Client: Which surface of the target does this antibody Fv cover?

Consultant: It covers a mostly helical face, with adjoining loops, of mitochondrial Cx9C motif-containing protein 4 from Saccharomyces cerevisiae. All structures and binding outcomes here are computed, not measured.

Client: Here are the sequences, numbered sequentially along each chain rather than by an antibody scheme.

Target: MSNPCQKEACAIQDCLLSHQYDDAKCAKVIDQLYICCSKFYNDNGKDSRSPCCPLPSLLELKMKQRKLTPGDS

Starting design: VH: QVQLVQSGAEVKKPGSSVKVSCKASGGSWIVAEIHWVRQAPGQGLEWMGGIYFNTKKADYNQRFKGRVTITADESTSTAYMELSSLRSEDTAVYYCARERSPIGYADDFDYWGQGTLVTVSS VL: DIVMTQTPLSLSVTPGQPASISCRSSQSLLSANGDTMLHWYLQKPGQSPQLLIYFASNRDSGVPDRFSGSGSGTDFTLKISRVEAEDVGVYYCMQSRLRPITFGQGTKLEIK

Here is the predicted structure of the unmutated complex.
């Protein structure tokens, strides 16, 4: 069994490796991880953990910085 | 709790190869990236490359083009760095280090191994 | 490659006095993710490097509050408000914005 959001974490790593870790070129896959981790915490509670997800407080900060709730088209 | 333990010091001749191991313990390593950084005597830090344990894909500093190979064995939580065609200027302490958060959260190196001295002399 | 430049390369400080170390990058270290990808390490004599500050201004766990980091874009500063004997060693800035990862040349801090 894979960890929650592992597919999304691996997709980020593959994208970053392809672009010298220039995260601007990987914005979509990074946003997908944050969305996945948000769902993970919503479904399992904020005390739940995945090695692929930041802690809830950092996740909230990152999603706010990236404007994901309404603008993650 | 998180610990990186490296293999012991090595003395090598020019033209040979060295393979240094870095065993990781404590914590989750499924998405961890292990990096290799070297330091020649009296010199600064130089990044050599890194590897993501889950995919075993490595990223290299092009300064070492073709001479460095980084591998990982997920089952033993061990990363390896092999440097070939050794020269006297490759004499250095070789460190492994873990990236605090493997994907986009904290790309600092929060845990370092004890270092492995590799001496290249004829 | 992003070139990291530290000044000064050597610093001699009277115990109890402040110290300031500058690090400049050849291009912005602000990621699209909103993080400033600049980190500070201390290498004490005979030891491995240890993390002091991550993302320009965040102290690692267990780092005394006399250490602080600031800066954005391309200009960064590490400050020690009151230097103690245990602070001796070489300080490195490191960028993780782009690969290859690069370090500053180091700043050797000594007690006067």
């Amino acid at each position: 069994m894979s960890n929650p959001c592992q597919k999304e974490a691996c997709a980020i790593q593959d994208c970053l490796l392809s672009h010298q870790y220039d995260d601007a070129k990987c914005a979509k896959v990074i946003d997908q991880l944050y969305i996945c981790c948000s769902k993970f915490y919503n479904d399992n509670g904020k005390d739940s953990r995945s090695p692929c997800c930041p802690l809830p407080s950092l996740l909230e900060l990152k999603m706010k910085q990236r404007k994901l709730t309404p603008g993650d088209s | 709790q998180v610990q990186l333990v490296q293999s012991g010091a090595e003395v090598k001749k020019p033209g040979s190869s060295v393979k240094v191991s870095c065993k990781a313990s404590g914590g989750s390593w499924i998405v961890a990236e292990i990096h290799w950084v070297r330091q020649a005597p009296g010199q600064g830090l130089e990044w050599m490359g890194g590897i993501y344990f889950n995919t075993k894909k490595a990223d290299y500093n092009q300064r070492f083009k073709g001479r460095v190979t980084i591998t990982a064995d997920e089952s033993t939580s061990t990363a390896y760095m092999e440097l070939s065609s050794l020269r006297s200027e490759d004499t250095a302490v070789y460190y492994c280090a873990r990236e605090r958060s493997p994907i986009g959260y904290a790309d600092d190196f929060d845990y370092w191994g004890q270092g492995t001295l590799v001496t290249v002399s004829s | 490659d992003i070139v990291m430049t530290q000044t000064p390369l050597s610093l001699s400080v009277t115990p109890g006095q402040p110290a300031s170390i500058s690090c400049r990058s050849s291009q912005s270290l602000l990621s699209a993710n909103g993080d400033t990808m600049l980190h500070w390490y201390l290498q004490k004599p005979g030891q491995s490097p240890q993390l002091l500050i991550y993302f320009a201004s965040n102290r690692d766990s267990g780092v005394p509050d006399r250490f602080s980091g600031s800066g954005s874009g391309t200009d960064f500063t590490l400050k020690i408000s009151r230097v103690e004997a245990e602070d001796v060693g070489v300080y490195y800035c490191m960028q993780s914005r782009l690969r290859p990862i690069t370090f500053g040349q180091g700043t050797k801090l000594e007690i006067k």

Each trial builds on the best design so far, the parent sequence. Tell me whether light-chain alanine 32 to glycine, with methionine 37 to leucine, leaves binding better or worse.

Consultant: Slightly better in the prediction, and both are kept. Light-chain Gly32 gives up alanine's packing against target Asp23 and Ala24 but retains the backbone hydrogen bond to Asp23. Position 37 has no steady target contact either way. The contacts don't explain the gain, and neither substitution can be credited alone.

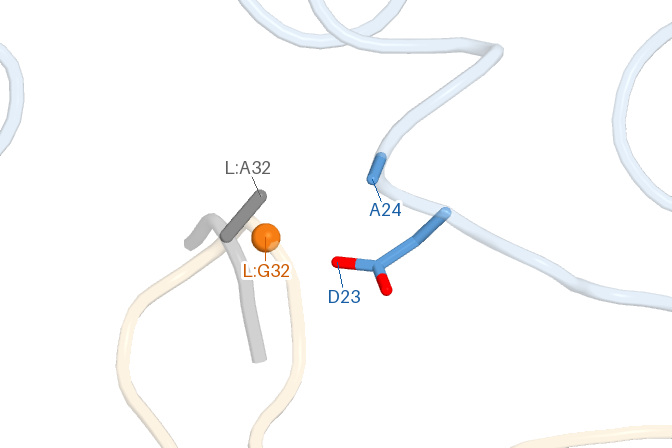
Light-chain alanine 32 to glycine, with the old side chain gray, the new residue orange, and target Asp23 and Ala24 blue. Throughout, dashed lines are the polar contacts of just the one model drawn; some don't hold up in repeat predictions, and the text doesn't count them.

Client: Is light-chain glycine 34 to arginine an upgrade over the parent sequence?

Consultant: Yes, a predicted upgrade, and it carries forward. Glycine makes no lasting contact, whereas arginine reaches from CDR-L1 to lie against target Gln65. Neighbouring light-chain Asn33 gains a backbone hydrogen bond to target Lys62, so the long side chain may help settle the loop against that helix.

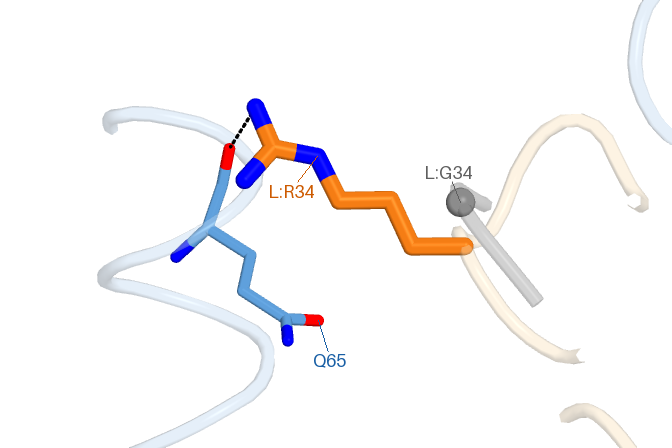
Light-chain glycine 34 to arginine, beside target Gln65.

Client: Quick question: does heavy-chain serine 101 to glycine improve binding?

Consultant: No, predicted binding stays about the same, so serine remains. Neither residue at this CDR-H3 position steadily touches the target. Elsewhere, packing shifts without net benefit: heavy-chain Pro102 picks up target Pro51 and Cys52, while heavy-chain Ile30 leaves target Gln6.

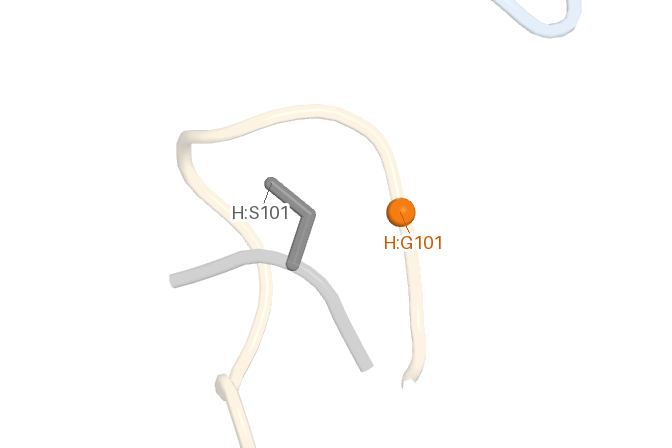
Heavy-chain serine 101 to glycine, with no target residue near enough to draw.

Client: Does the variant with heavy-chain asparagine 54 to serine and tyrosine 105 to isoleucine bind less well?

Consultant: No, it is predicted to bind better, and both join the parent sequence. Heavy-chain Asn54 grazes target Cys10, and serine grazes Gln6 too. Heavy-chain Ile105 loses tyrosine's faint contact with target Leu58. A new salt bridge between light-chain Arg97 and target Asp23 suggests an indirect benefit from the pair.

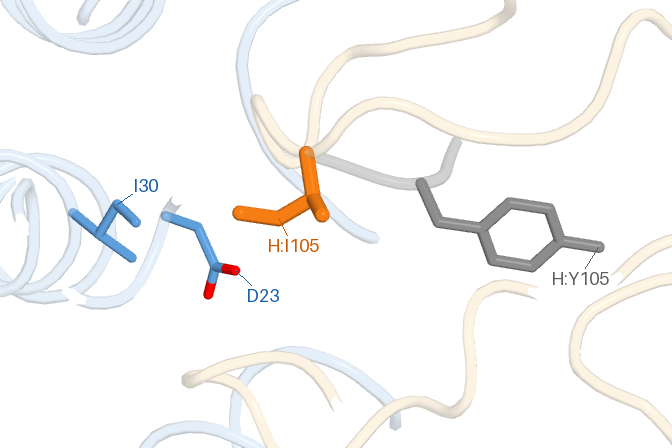
Heavy-chain tyrosine 105 to isoleucine, with the old binder overlaid on the new pose and target Asp23 and Ile30 drawn.

Client: Tell me whether changing heavy-chain isoleucine 105 to tyrosine, on its own, leaves binding better or worse.

Consultant: Slightly worse in the prediction, so isoleucine stays. Unlike isoleucine, tyrosine hydrogen-bonds to the backbone of target Cys53, but the bridge from light-chain Arg97 to target Asp23 disappears. In this parent sequence, that loss may outweigh the local gain.

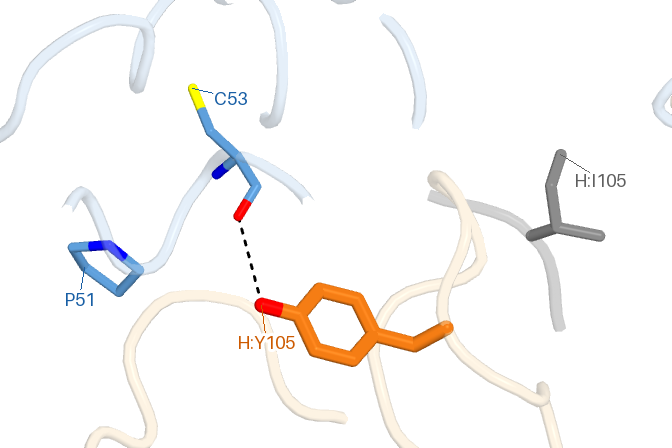
Heavy-chain isoleucine 105 to tyrosine near target Pro51 and Cys53, with the old binder overlaid on the new pose.

Client: Is heavy-chain threonine 55 to arginine, with light-chain leucine 98 to arginine, an upgrade?

Consultant: No, it's a predicted downgrade, and both are dropped. Each arginine keeps the old packing and adds a salt bridge, heavy-chain Arg55 to target Asp14 and light-chain Arg98 to target Asp22. However, heavy-chain Lys57 loses its own bridge to Asp14, and heavy-chain Glu33 loses hydrogen bonds to target Gln13 and Tyr21. The new charge pairs seem to come at the expense of existing contacts.

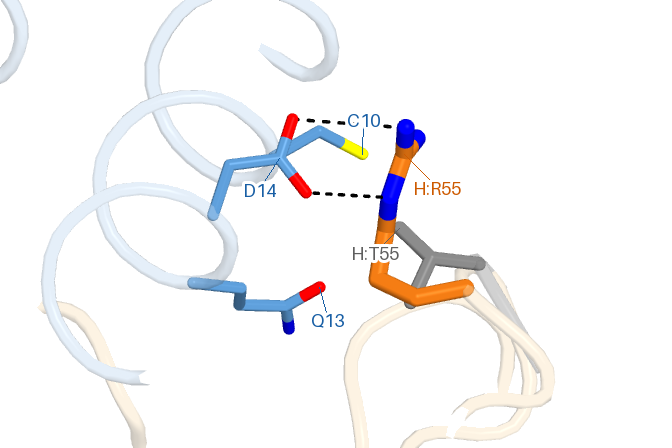
Heavy-chain threonine 55 to arginine, with target Cys10, Gln13 and Asp14.

Client: Do heavy-chain isoleucine 103 to arginine and light-chain glycine 32 to arginine make it bind better?

Consultant: No, modelled binding is far worse, and neither is kept. Heavy-chain 103 moves from brushing target Leu33, Tyr34 and Pro54 to resting against Ile12, Leu16 and Tyr21, putting a charge among largely hydrophobic residues. Light-chain 32 loses its bond to target Asp23 and approaches the likewise positive target Arg66, while light-chain Asn33 loses hydrogen bonds. Either mismatch could be responsible.

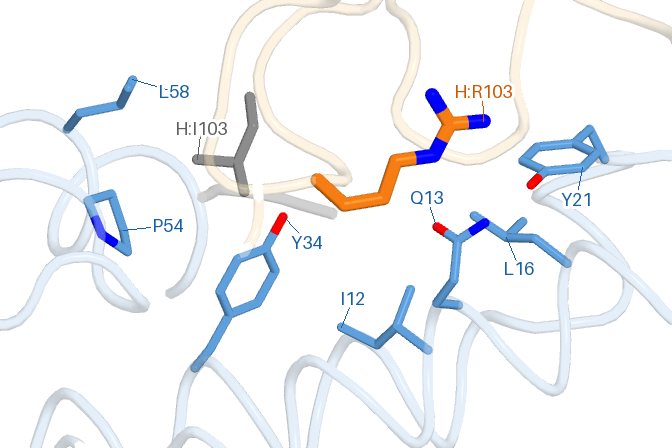
Heavy-chain isoleucine 103 to arginine, with target residues including Ile12, Leu16, Tyr21 and Tyr34.

Client: Does the heavy-chain glutamate 33 to arginine variant bind less well?

Consultant: No, about as well by prediction, and glutamate stays. Arginine still hydrogen-bonds to target Gln13 and lies against Tyr21, though without glutamate's hydrogen bond to that tyrosine. Both partners are uncharged, which may be why this CDR-H1 position tolerates a charge reversal.

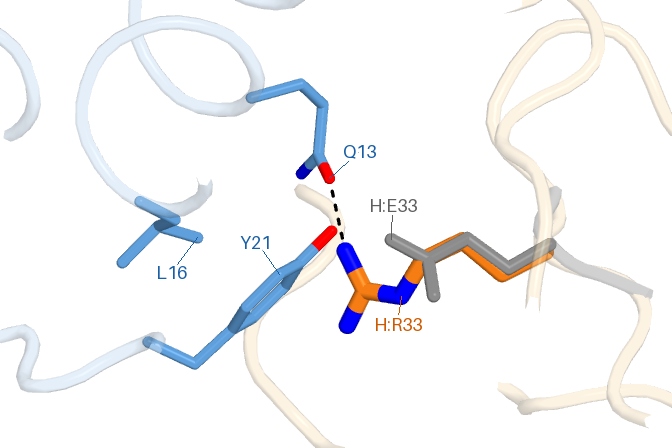
Heavy-chain glutamate 33 to arginine, with target Gln13, Leu16 and Tyr21.

Client: Tell me whether light-chain asparagine 33 to isoleucine leaves binding better or worse.

Consultant: Worse, as modelled, so it is set aside. Asparagine has backbone hydrogen bonds with target Asp23 and Lys62, and also bonds to Tyr34 and Arg66. Isoleucine offers only packing, against target Asp23, Ala27 and Ile30. A branched hydrocarbon apparently cannot replace an amide that both donates and accepts hydrogen bonds.

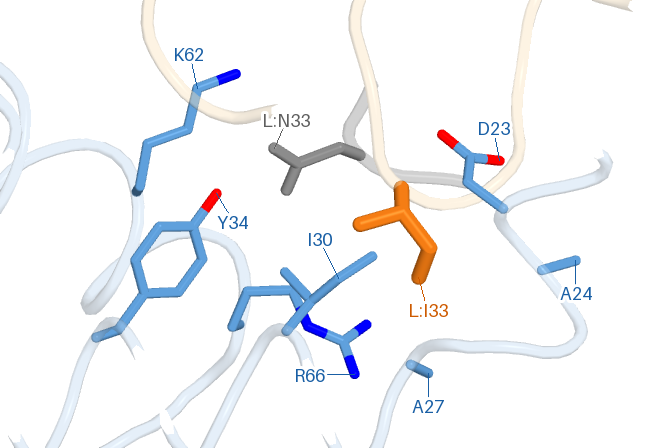
Light-chain asparagine 33 to isoleucine, with target residues including Asp23, Ile30, Tyr34, Lys62 and Arg66.

Client: Is heavy-chain alanine 106 to phenylalanine, with light-chain arginine 99 to glutamine, an upgrade?

Consultant: No, it's a large predicted downgrade, and the parent sequence stands. Light-chain Arg99, in CDR-L3, nestles against target Gln20 and Tyr21 and hydrogen-bonds to both, while heavy-chain Ala106 has no steady contact. The variant cannot be placed reliably on the target, so its contacts are unknown. Losing arginine or adding bulk could each be the cause.

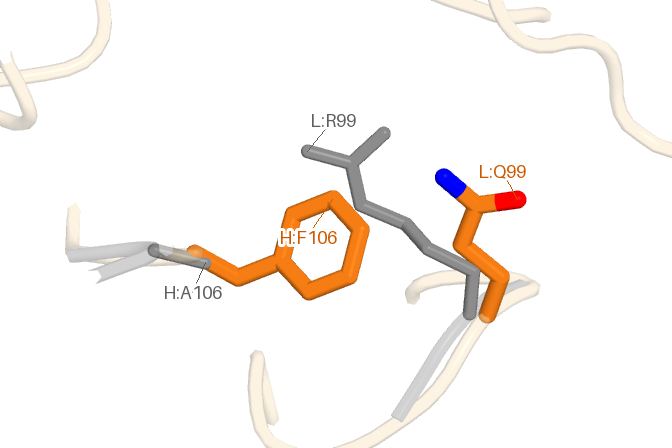
Light-chain arginine 99 to glutamine and heavy-chain alanine 106 to phenylalanine, with the old binder overlaid on the new pose and no target residue within drawing range.

Client: Does heavy-chain tyrosine 52 to leucine improve binding?

Consultant: No, computed binding stays about level, and tyrosine is retained. Leucine keeps the packing on target Gln13 but not Cys10. Heavy-chain Thr55 gains a hydrogen bond to that glutamine as heavy-chain Glu33 loses one, so the surroundings seem to compensate.

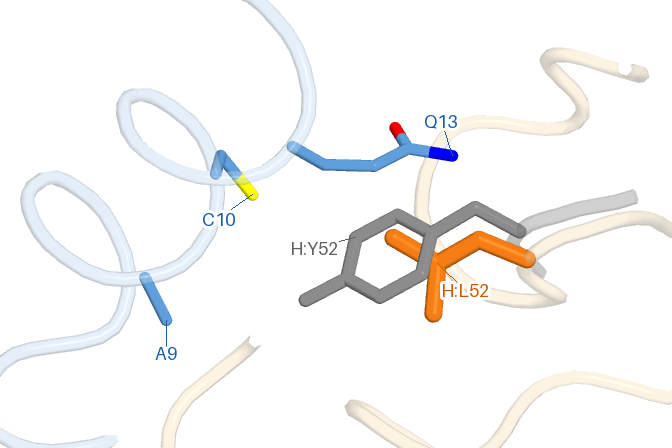
Heavy-chain tyrosine 52 to leucine, with target Ala9, Cys10 and Gln13.

Client: Does the variant with heavy-chain proline 102 to leucine and light-chain arginine 99 to valine bind less well?

Consultant: Yes, far less well in the prediction, and both are discarded. No trustworthy arrangement of the complex emerges. Heavy-chain Pro102 has no steady contact but may shape its loop, and valine is probably too short and nonpolar to reproduce arginine's hold on target Gln20 and Tyr21.

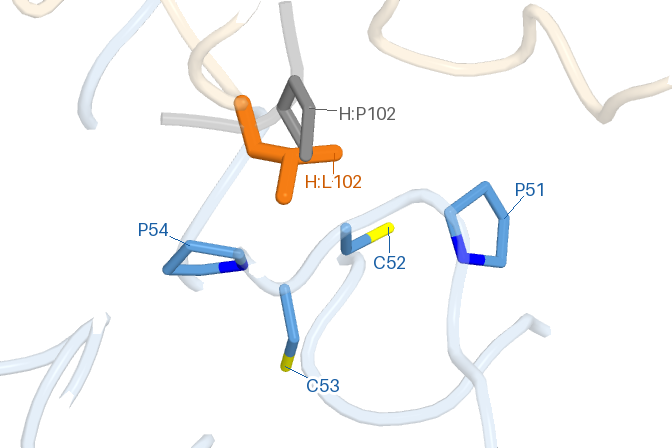
Heavy-chain proline 102 to leucine, with target Pro51, Cys52, Cys53 and Pro54.

Client: Tell me whether heavy-chain serine 54 to asparagine leaves binding better or worse.

Consultant: Worse, by prediction, so the parent sequence is unchanged. Both residues only skim target Gln6 and Cys10, so the local contacts don't explain it. Among other shifts, heavy-chain Glu33 loses its bonds to target Gln13 and Tyr21, and light-chain Arg34 leaves target Gln65, suggesting an indirect effect.

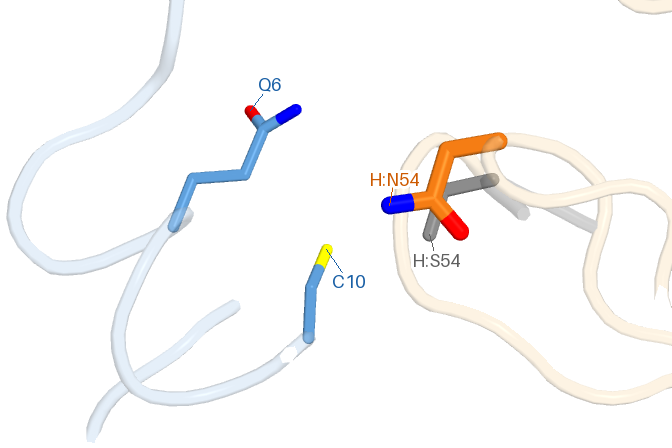
Heavy-chain serine 54 to asparagine, with target Gln6 and Cys10.

Client: Is heavy-chain isoleucine 105 to histidine, with light-chain arginine 99 to leucine, an upgrade?

Consultant: No, it's a steep predicted downgrade, and neither is adopted. Heavy-chain Ile105 has no lasting contact to lose, whereas light-chain Arg99 grips target Gln20 and Tyr21. The variant's placement is too uncertain to read new contacts. Every trial replacing this arginine has ended that way, which points to it as an anchor, although each includes a second substitution.

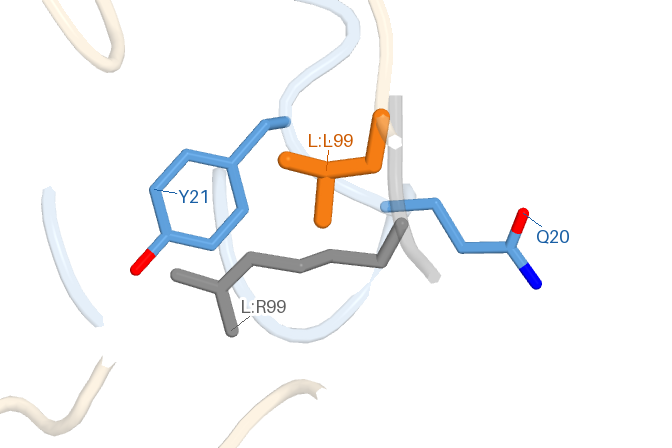
Light-chain arginine 99 to leucine, with target Gln20 and Tyr21.

Client: Does heavy-chain serine 54 to asparagine improve binding when paired with heavy-chain phenylalanine 109 to isoleucine?

Consultant: Yes, predicted binding goes up, and both carry forward. Where serine skims target Gln6 and Cys10, heavy-chain Asn54 now hydrogen-bonds to target Gln13, and its CDR-H2 neighbour Tyr52 gains contacts with target Leu17 and Tyr21. Since asparagine alone does worse, the difference lies with position 109. Neither residue there steadily contacts the target, so isoleucine may act by altering how CDR-H3 sits.

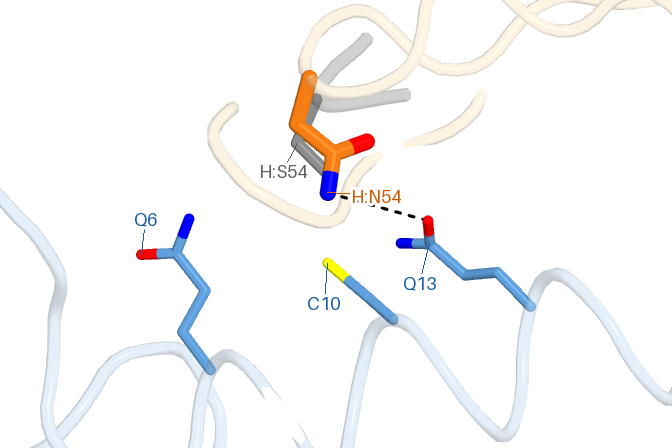
Heavy-chain serine 54 to asparagine, with target Gln6, Cys10 and Gln13.

Client: Does the light-chain aspartate 35 to arginine variant bind less well?

Consultant: Yes, far less well as modelled, so aspartate stays. It forms a salt bridge from CDR-L1 to target Lys62, while the arginine variant finds no dependable position on the target. The reversal probably turns attraction to that lysine into repulsion.

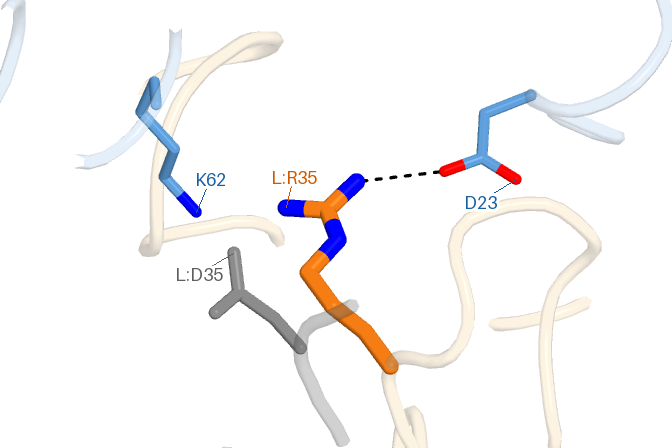
Light-chain aspartate 35 to arginine, with target Asp23 and Lys62.

Client: Tell me whether heavy-chain isoleucine 105 to tyrosine leaves the current parent sequence binding better or worse.

Consultant: Better in the prediction, and it is kept. Isoleucine rests only on target Cys52, whereas tyrosine's broad ring also reaches Ala9 and Leu33. Nearby, heavy-chain Ile103 gains packing against target Tyr34, and heavy-chain Ala106 against target Leu55. The same substitution is slightly unfavorable in the earlier parent sequence, so the changes at heavy-chain 54 and 109 may let the ring settle into this hydrophobic patch.

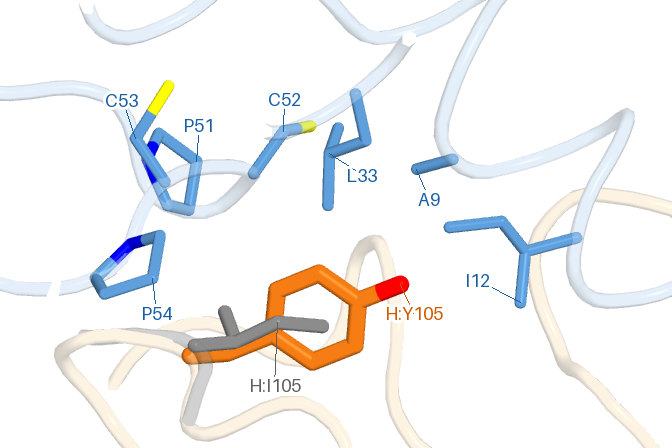
Heavy-chain isoleucine 105 to tyrosine, with target residues including Ala9, Leu33 and Cys52.

Client: Which design is best overall?

Consultant: That last variant, which is predicted to bind far better than the starting design and has a confidently modelled interface.

Final design: VH: QVQLVQSGAEVKKPGSSVKVSCKASGGSWIVAEIHWVRQAPGQGLEWMGGIYFNTKKADYNQRFKGRVTITADESTSTAYMELSSLRSEDTAVYYCARERSPIGYADDIDYWGQGTLVTVSS VL: DIVMTQTPLSLSVTPGQPASISCRSSQSLLSGNRDTLLHWYLQKPGQSPQLLIYFASNRDSGVPDRFSGSGSGTDFTLKISRVEAEDVGVYYCMQSRLRPITFGQGTKLEIK

It differs from the start by light-chain Gly32, Arg34 and Leu37 and heavy-chain Ile109. Heavy-chain 54 and 105 are back to their original residues.

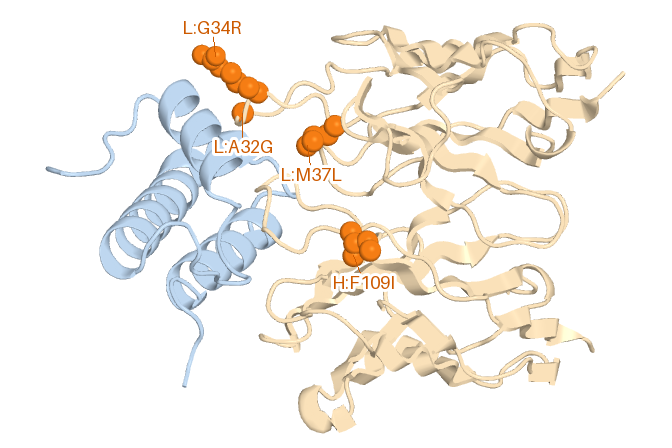
The whole final complex, with the target pale blue, the binder pale orange, and side chains that differ from the start as orange spheres.

Client: What does this target want from a binder?

Consultant: The predictions favor a polar grip from the light chain: Arg99 against target Gln20 and Tyr21, a hydrogen-bonding amide at light-chain 33, and an acid at light-chain 35 facing target Lys62. They also favor a small residue at light-chain 32 and arginine at 34.

From the heavy chain, they favor hydrophobic packing by Ile103 and Tyr105, with tyrosine paying off once Asn54 and Ile109 are in place. Heavy-chain 33 and 52 each tolerate the one alternative tried.

They argue against replacing light-chain Arg99, making light-chain 33 hydrophobic, or placing positive charge at light-chain 35. Arginines at light-chain 32 and heavy-chain 103 are disfavored at least as a pair, as are new salt bridges that displace existing contacts.